User: The target is heme oxygenase (biliverdin-producing) from Corynebacterium.

Target sequence: MSAPIVERPTTPLSQLLREGTMAAHQDAEESDFMAQLLDGHLNTRAAHLLTGQLGFVYEALEDAMRAVADSPAVATIYDPNLERVPALRSDLENMLGAEWESHVTMLPATARYVARLRGLAEQGDALRLIAHHYVRYLGDISGGQVIRKRLHGLYGISMDHLLFYDFAAIGKIPPYRTNYRKSLDALPLDHASQQVLVEEAKKAFAFNSAVFAELQASISTK

Starting nanobody, numbered sequentially along the chain: EVQLLESGGGLVQPGGSLRLSCAASGRTFSLIRMAWFRQAPGKERELVSEIYMRGGANYADSVKGRFTISRDNSKNTLYLQMNSLKPEDTAVYYCNAASILNPDGPDYWGQGTLVTVSS

In silico complex, binder last:
Amino acid sequence: MSAPIVERPTTPLSQLLREGTMAAHQDAEESDFMAQLLDGHLNTRAAHLLTGQLGFVYEALEDAMRAVADSPAVATIYDPNLERVPALRSDLENMLGAEWESHVTMLPATARYVARLRGLAEQGDALRLIAHHYVRYLGDISGGQVIRKRLHGLYGISMDHLLFYDFAAIGKIPPYRTNYRKSLDALPLDHASQQVLVEEAKKAFAFNSAVFAELQASISTK
Amino acid sequence: EVQLLESGGGLVQPGGSLRLSCAASGRTFSLIRMAWFRQAPGKERELVSEIYMRGGANYADSVKGRFTISRDNSKNTLYLQMNSLKPEDTAVYYCNAASILNPDGPDYWGQGTLVTVSS
Repeated sequence: MSAPIVERPTTPLSQLLREGTMAAHQDAEESDFMAQLLDGHLNTRAAHLLTGQLGFVYEALEDAMRAVADSPAVATIYDPNLERVPALRSDLENMLGAEWESHVTMLPATARYVARLRGLAEQGDALRLIAHHYVRYLGDISGGQVIRKRLHGLYGISMDHLLFYDFAAIGKIPPYRTNYRKSLDALPLDHASQQVLVEEAKKAFAFNSAVFAELQASISTK
Repeated sequence: EVQLLESGGGLVQPGGSLRLSCAASGRTFSLIRMAWFRQAPGKERELVSEIYMRGGANYADSVKGRFTISRDNSKNTLYLQMNSLKPEDTAVYYCNAASILNPDGPDYWGQGTLVTVSS
């Protein structure tokens, strides 16, 4: 009997991520909070509340990515020009004043999201952290310009107070996305490891959905 | 994958009306923002109008009061009612759909439908 030919999986990871997360992505996008915000049915306070939660999430995510930055896999996608914490702090100070930290409160869903990110960092779980990096940053660079212009037009928030959505430092977005996908596809992962990453990306979307649901609930009771 | 198919273009006299449609088919994906763009010969593609999930809309200044965008979320279909058409409205009109959380960008684009307003 001839020896079997053993080959690495040929389906690109970027395709597996896109296909495997489609439903979870749709659930996050269909949130009442985001739909109302972008339709003009909310107000600047709702935008401030969202920005406050993003502050907590990105602090945890960026700390986590730095904790695993020595991983060869993380090195292929890690980019300080994507990082959002300085922009978020500037936006929050501009929106809420110098004492902005006393005006932001971590929602329970946000606390669970932060705990997931920090737990993965403690475990050194670079693979699962790449999934969270993919869900947040590639989503941000794709949708952020639309959100920025819409919030400015609807609620009069200065463009200079929406720096979270400004990715000028990475240059042109379409080639950046293409290069990011190529880096994902070049990761030397077997099929089982690819599925671990896809399943964590689904969880990442679910964490974001839960934050949006709790933001919606907080507006309805206040 | 989402596929966008425009229809309703054609030749019309100045002052006339057309109704464009764009059907989104394939996997039912949230299309939180849908839009019409147009490109006249020798010009850059420009935004004509956009509409969000629950009907919030925006219009280019050149079409305000003449064009009305609408969407039917149950059918994933986008419409543009174009009234009081002018020769300057002559262009290929493109349907565009975007999600705000799509890591894979880019936007989804239709093939376009030609609108000709002849004087």

Reply: All structures and binding outcomes here come from computer predictions, not from measurements.

User: The first round changes the binder with F29Y in CDR1 and L101Q in CDR3. F29 rests on target M22, while L101 lies against target A28 and E29 and hydrogen-bonds to E29 through the backbone. What happens?

Reply: The modelled interface deteriorates. Y29 only grazes M22, and Q101 trades the leucine's contacts for a backbone hydrogen bond to target H25. Lost nonpolar packing is a plausible cause, though either change could be responsible.

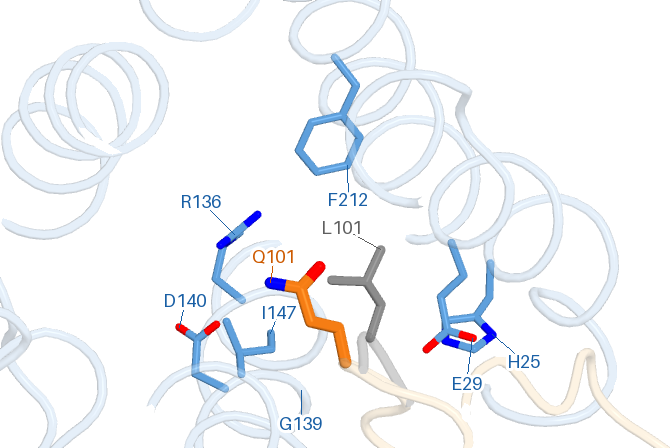
L101Q is shown near target H25, E29 and F212, with the old side chain gray, the new one orange and target residues blue. In every panel, a dashed line is a polar contact in that particular model; only those that persist from model to model count as bonds in the text.

User: Next come R54W and A57E in CDR2. R54 contacts target D32, A35 and D39, with a salt bridge to D32 and a backbone hydrogen bond to D39. A57 just brushes target R150.

Reply: This is a large predicted loss, and the binder cannot be placed reliably. Removing a positive charge and adding a negative one probably suits this acidic patch poorly, but the two effects cannot be separated.

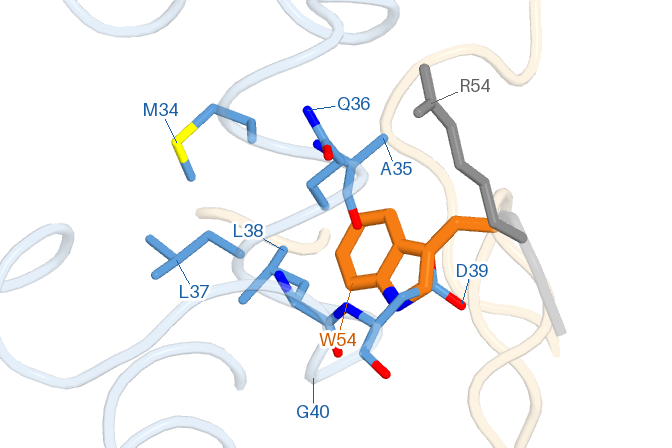
R54W is overlaid on the earlier pose beside target A35, Q36 and D39.

User: What about R27K in CDR1 with Y52F in CDR2? R27 lies against target M22 and A23, and Y52 against target L38, D39 and R150.

Reply: The prediction is essentially unchanged, so the starting design remains the running best. K27 hardly reaches M22, while F52 keeps L38 and R150 and exchanges D39 for target V146. The tyrosine hydroxyl seems dispensable in this setting.

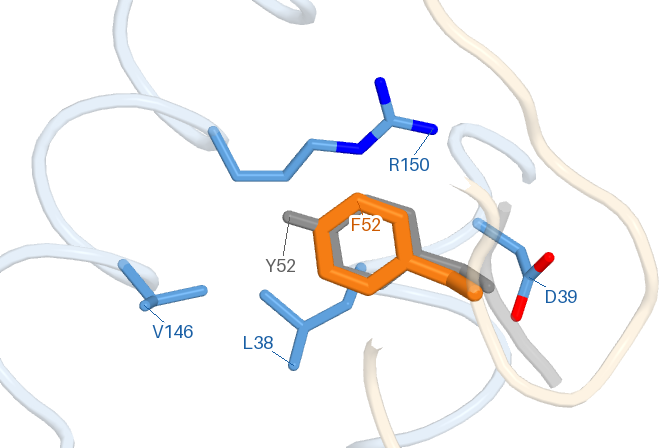
Y52F is shown with target L38, D39, V146 and R150.

User: Now Y52F is paired with I100L in CDR3. I100 nestles against target L38 and I147 and has a backbone hydrogen bond to target E29.

Reply: There is neither a predicted gain nor a loss. F52 behaves as before, and L100 keeps E29 and I147 while moving from L38 toward target G143 and V146. This largely nonpolar surface appears to accept either branched side chain.

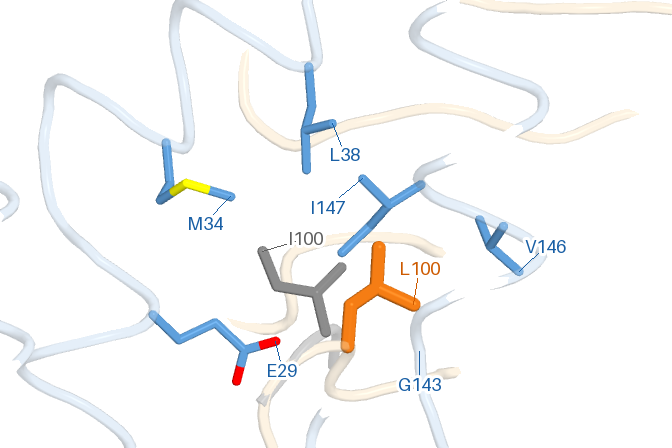
I100L is shown among target L38, G143, V146 and I147.

User: How do G55L in CDR2 and N102E in CDR3 fare? G55 has a backbone hydrogen bond to target D39. N102 leans on target H25, with backbone hydrogen bonds to it and to target S142.

Reply: The modelled interface deteriorates sharply, leaving no trustworthy pose. Leucine may distort a turn that needs glycine, or glutamate may be too long for its site.

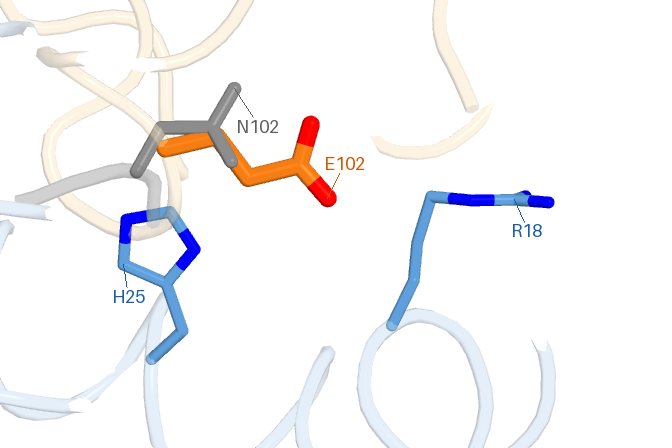
N102E is superimposed on the earlier pose near target R18 and H25.

User: Take R54Y with D104S in CDR3. R54 forms the salt bridge to target D32. D104 forms one to target R18 and also hydrogen-bonds to target Y134 and, through the backbone, R181.

Reply: A large predicted loss follows, with no dependable placement of the binder. Both changes remove a charge that complements the target, which is the likely reason, although their shares are unknown.

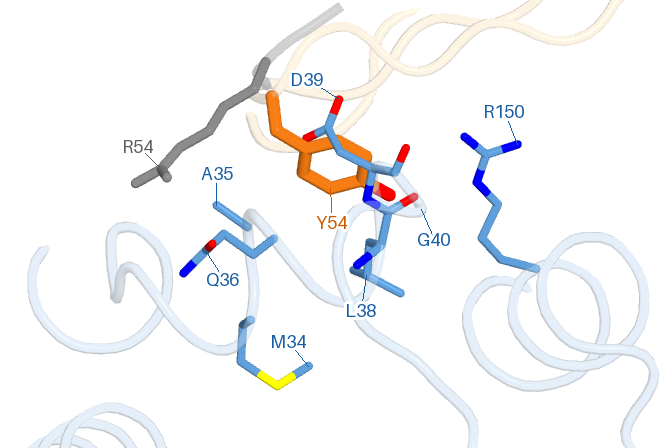
R54Y is laid over the earlier pose next to target A35, D39 and R150.

User: And Y52W alone? The tyrosine touches target L38, D39 and R150.

Reply: The modelled interface holds about level, and the running best stays. Like phenylalanine, W52 contacts L38, R150 and target V146. In this design the larger ring seems to fit without adding anything.

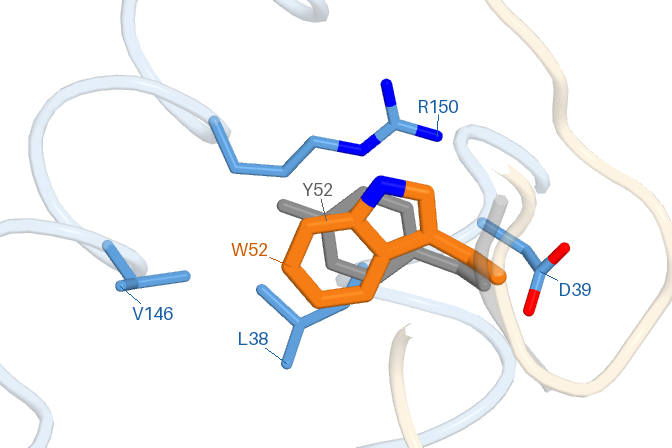
Y52W is shown beside target L38, D39, V146 and R150.

User: The next change is N102D, at the residue that rests on target H25 and makes backbone hydrogen bonds to H25 and S142.

Reply: The modelled interface improves, and N102D enters the running best. D102 still rests on H25 but loses those hydrogen bonds, while binder S99 gains one to H25. A short acidic side chain may suit the neighborhood of H25 and target R18, but the contacts do not clearly explain the gain.

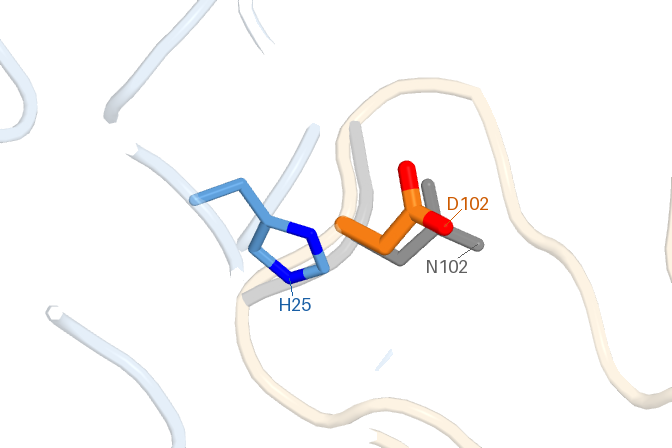
N102D is shown against target H25.

User: On that background, what do Y52F and G56Y in CDR2 do? Y52 now touches target L38, D39, V146 and R150, and G56 has a backbone hydrogen bond to target D39.

Reply: They bring a large predicted loss, and the pose becomes uncertain. Since Y52F was tolerated earlier, suspicion falls on a bulky ring replacing glycine in the turn. The background has changed, however, so Y52F is not cleared.

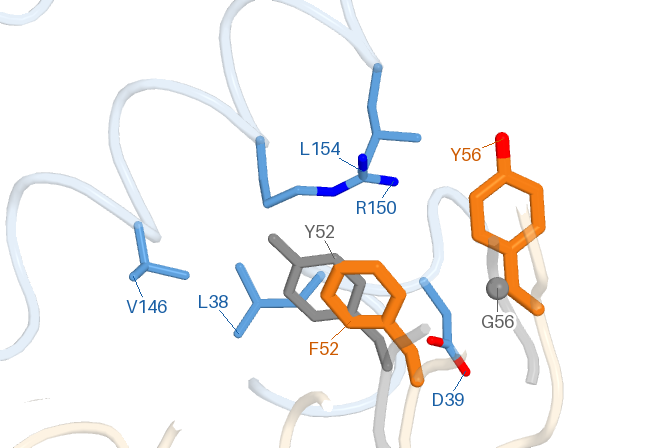
Y52F and G56Y are shown near target L38, D39, R150 and L154.

User: What if Y52W, at that same site against target L38, D39, V146 and R150, is made alone on the running best?

Reply: Here the modelled interface deteriorates greatly. W52 keeps all those partners, but binder I32 loses contact with target E29 and binder S99 loses its bond to target H25. These shifts hardly explain so large a drop. A change that is neutral in one design can evidently be costly in a close relative.

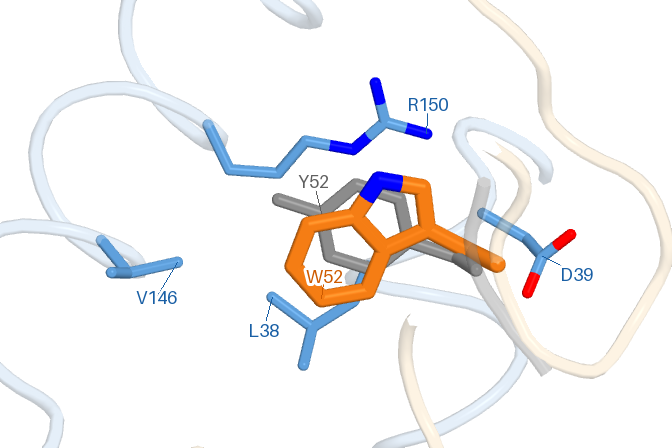
Y52W is drawn with target L38, D39, V146 and R150.

User: Consider D102T and D104F in CDR3. In the running best, D102 lies against target H25 and D104 against target R18.

Reply: The result is a predicted loss. T102 keeps H25 and adds a backbone hydrogen bond to target S142, and F104 contacts R18 and target Y134. The new contacts probably fail to make up for removing negative charge near R18, though neither change is tested alone.

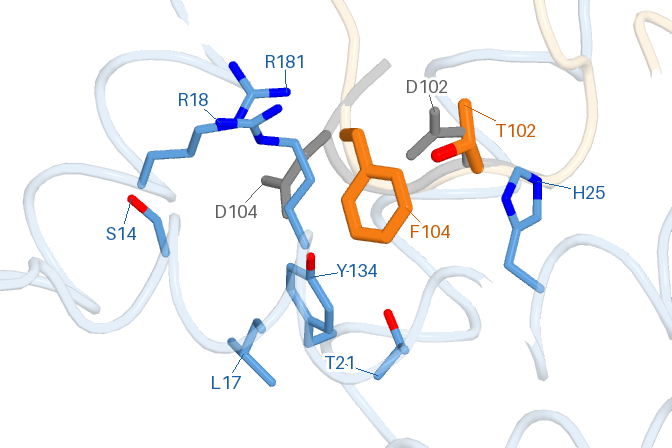
D102T and D104F are shown near target R18, H25, Y134 and R181.

User: In CDR1, what about L31F and I32A? L31 skims target E29. I32 has a backbone hydrogen bond to E29 and presses against it and target M34 and L38.

Reply: This pair gives a predicted gain and joins the running best. F31 still only skims E29, and A32 keeps just the backbone bond. Elsewhere, binder F29 settles on target M22, and binder M53 gains a backbone hydrogen bond to target D39. A smaller residue at 32 may let the loops seat better, but the credit belongs to the pair.

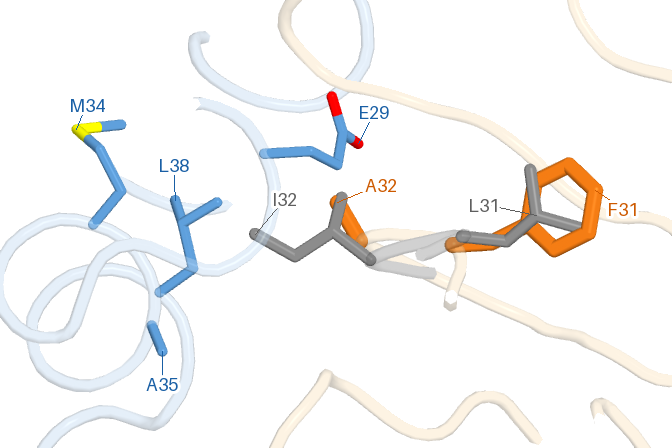
L31F and I32A are shown with target E29, M34, A35 and L38.

User: Then come A32Q and Y52H. A32 has its backbone bond to target E29, and Y52 touches target L38, V146 and R150.

Reply: The predicted loss is large. Q32 keeps its bond and reaches L38, while H52 hydrogen-bonds to R150 but leaves L38 and V146. Binder L101 also loses its backbone bond to E29. Polar side chains may be a poor match for the nonpolar patch around L38.

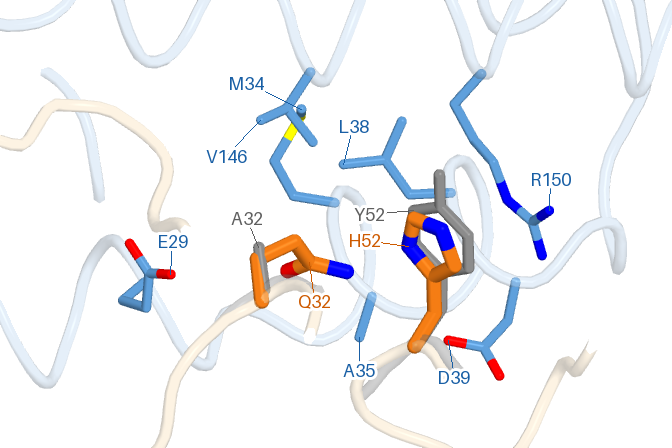
A32Q and Y52H are shown among target E29, L38, V146 and R150.

User: What does M53L do in CDR2? M53 sits against target A35 and has a backbone hydrogen bond to target D39.

Reply: It leaves the prediction much the same and is not carried forward. L53 retains both contacts and adds target E30, while binder A32 loses its bond to target E29. A backbone bond can survive a side-chain swap, which may explain the tolerance.

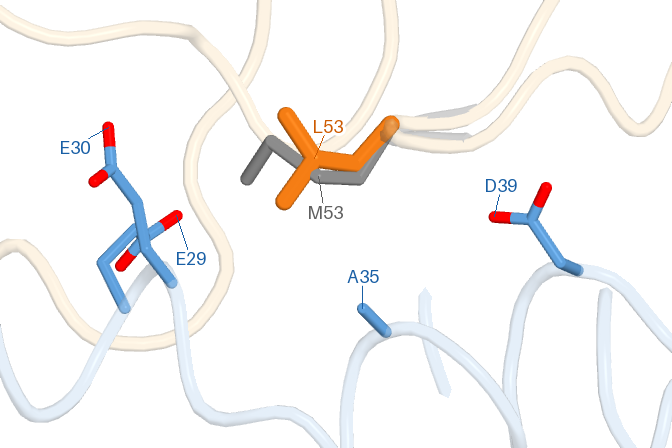
M53L is shown beside target E30, A35 and D39.

User: Now R27L in CDR1 and S99N in CDR3. R27 lightly touches target H25 and E29, and S99 hydrogen-bonds to E29.

Reply: The modelled interface deteriorates severely. The binder adopts a different pose, in which neither new residue holds a consistent contact with the target. S99's bond may help set the orientation, though losing the arginine could also matter.

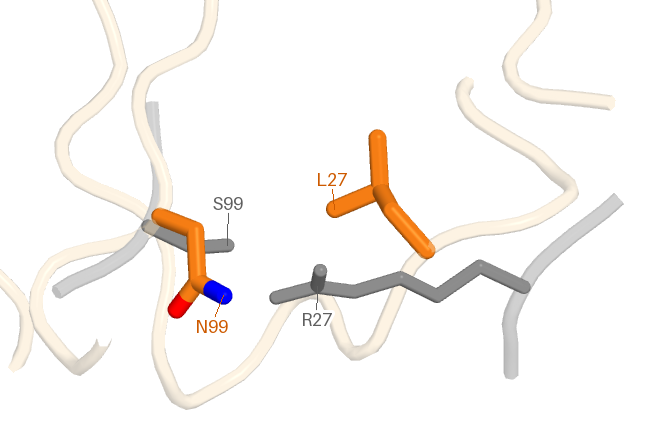
R27L and S99N are shown with the old binder laid onto the new pose and no target residue close enough to draw.

User: How about L101F and P106G in CDR3? L101 contacts target A28 and F212, with backbone hydrogen bonds to target H25 and E29. P106 rests on target R177.

Reply: The modelled interface improves, and both changes enter the running best. F101 keeps the E29 bond and fits against A28, E29, F212 and target M34. G106 makes no lasting contact, while binder I100 gains target L38 and V146. The ring may fill the pocket better, and glycine may help the loop adjust.

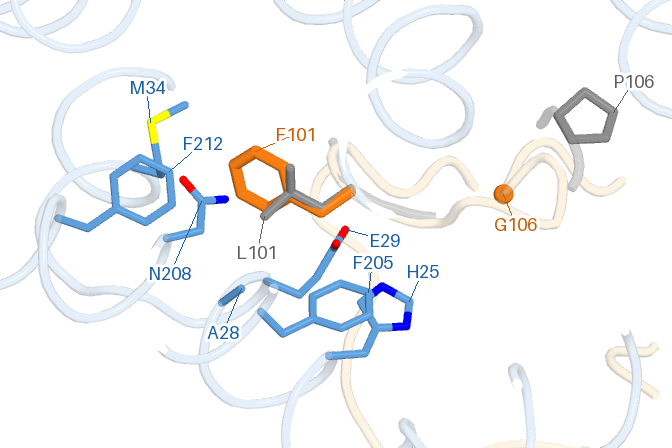
L101F and P106G are shown with target A28, E29, M34 and F212.

User: What happens with F101S, replacing the ring that lies against target A28, E29, M34 and F212?

Reply: It produces a predicted loss. S101 makes only glancing contact with target H25, E29 and G139, and binder F29 loses its packing on the target. Together with the round containing L101Q, this suggests that the pocket prefers nonpolar bulk. It does not show how much P106G contributes.

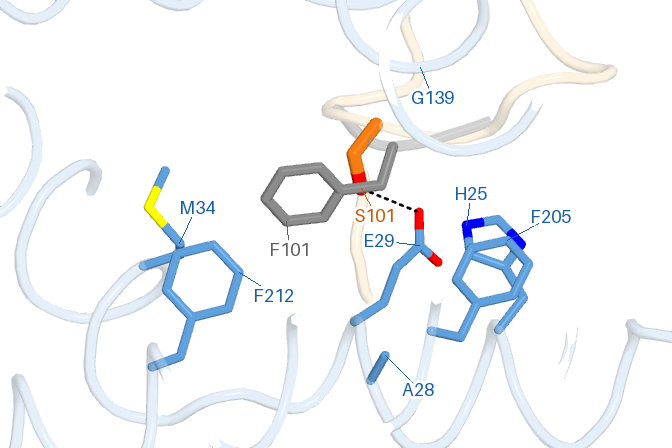
F101S is shown near target H25, A28, M34 and F212.

User: Which design is best overall, and what does this target want?

Reply: The best carries L31F, I32A, L101F, N102D and P106G. It is a large predicted gain over the start, with a confidently modelled interface.

Final sequence: EVQLLESGGGLVQPGGSLRLSCAASGRTFSFARMAWFRQAPGKERELVSEIYMRGGANYADSVKGRFTISRDNSKNTLYLQMNSLKPEDTAVYYCNAASIFDPDGGDYWGQGTLVTVSS

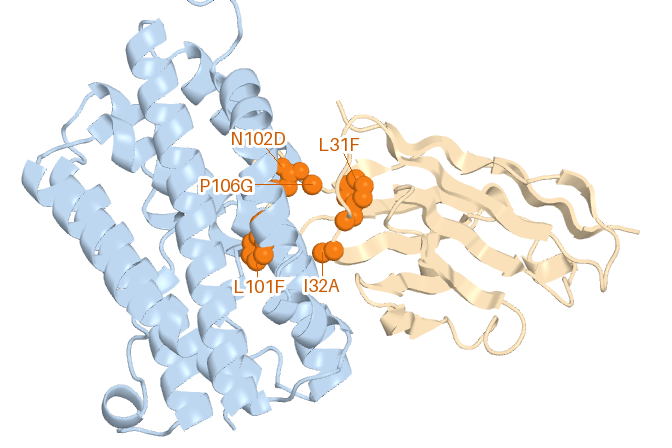
The final complex shows the target in pale blue, the binder in pale orange and side chains that differ from the start as orange spheres.

In CDR3, the predictions favor a branched nonpolar residue at 100 against target L38 and I147, a large hydrophobic one at 101 near target M34 and F212, and aspartate at 102 beside target H25. They also support keeping binder S99 bonded to target E29, P103 against target Y134, L138 and F205, and D104 paired with target R18.

In CDR2, they favor tyrosine at 52, arginine at 54 opposite target D32, and glycines at 55 and 56 for backbone bonds to target D39. In CDR1, they favor binder F29 along target M22 to E29, and a small residue at 32 alongside F31.

The predictions argue against removing the complementary charges, adding bulk to the glycine turn, or putting polar residues at 101, though much of this evidence comes from paired changes. Tryptophan at 52 is risky because its modelled effect depends on the rest of the binder.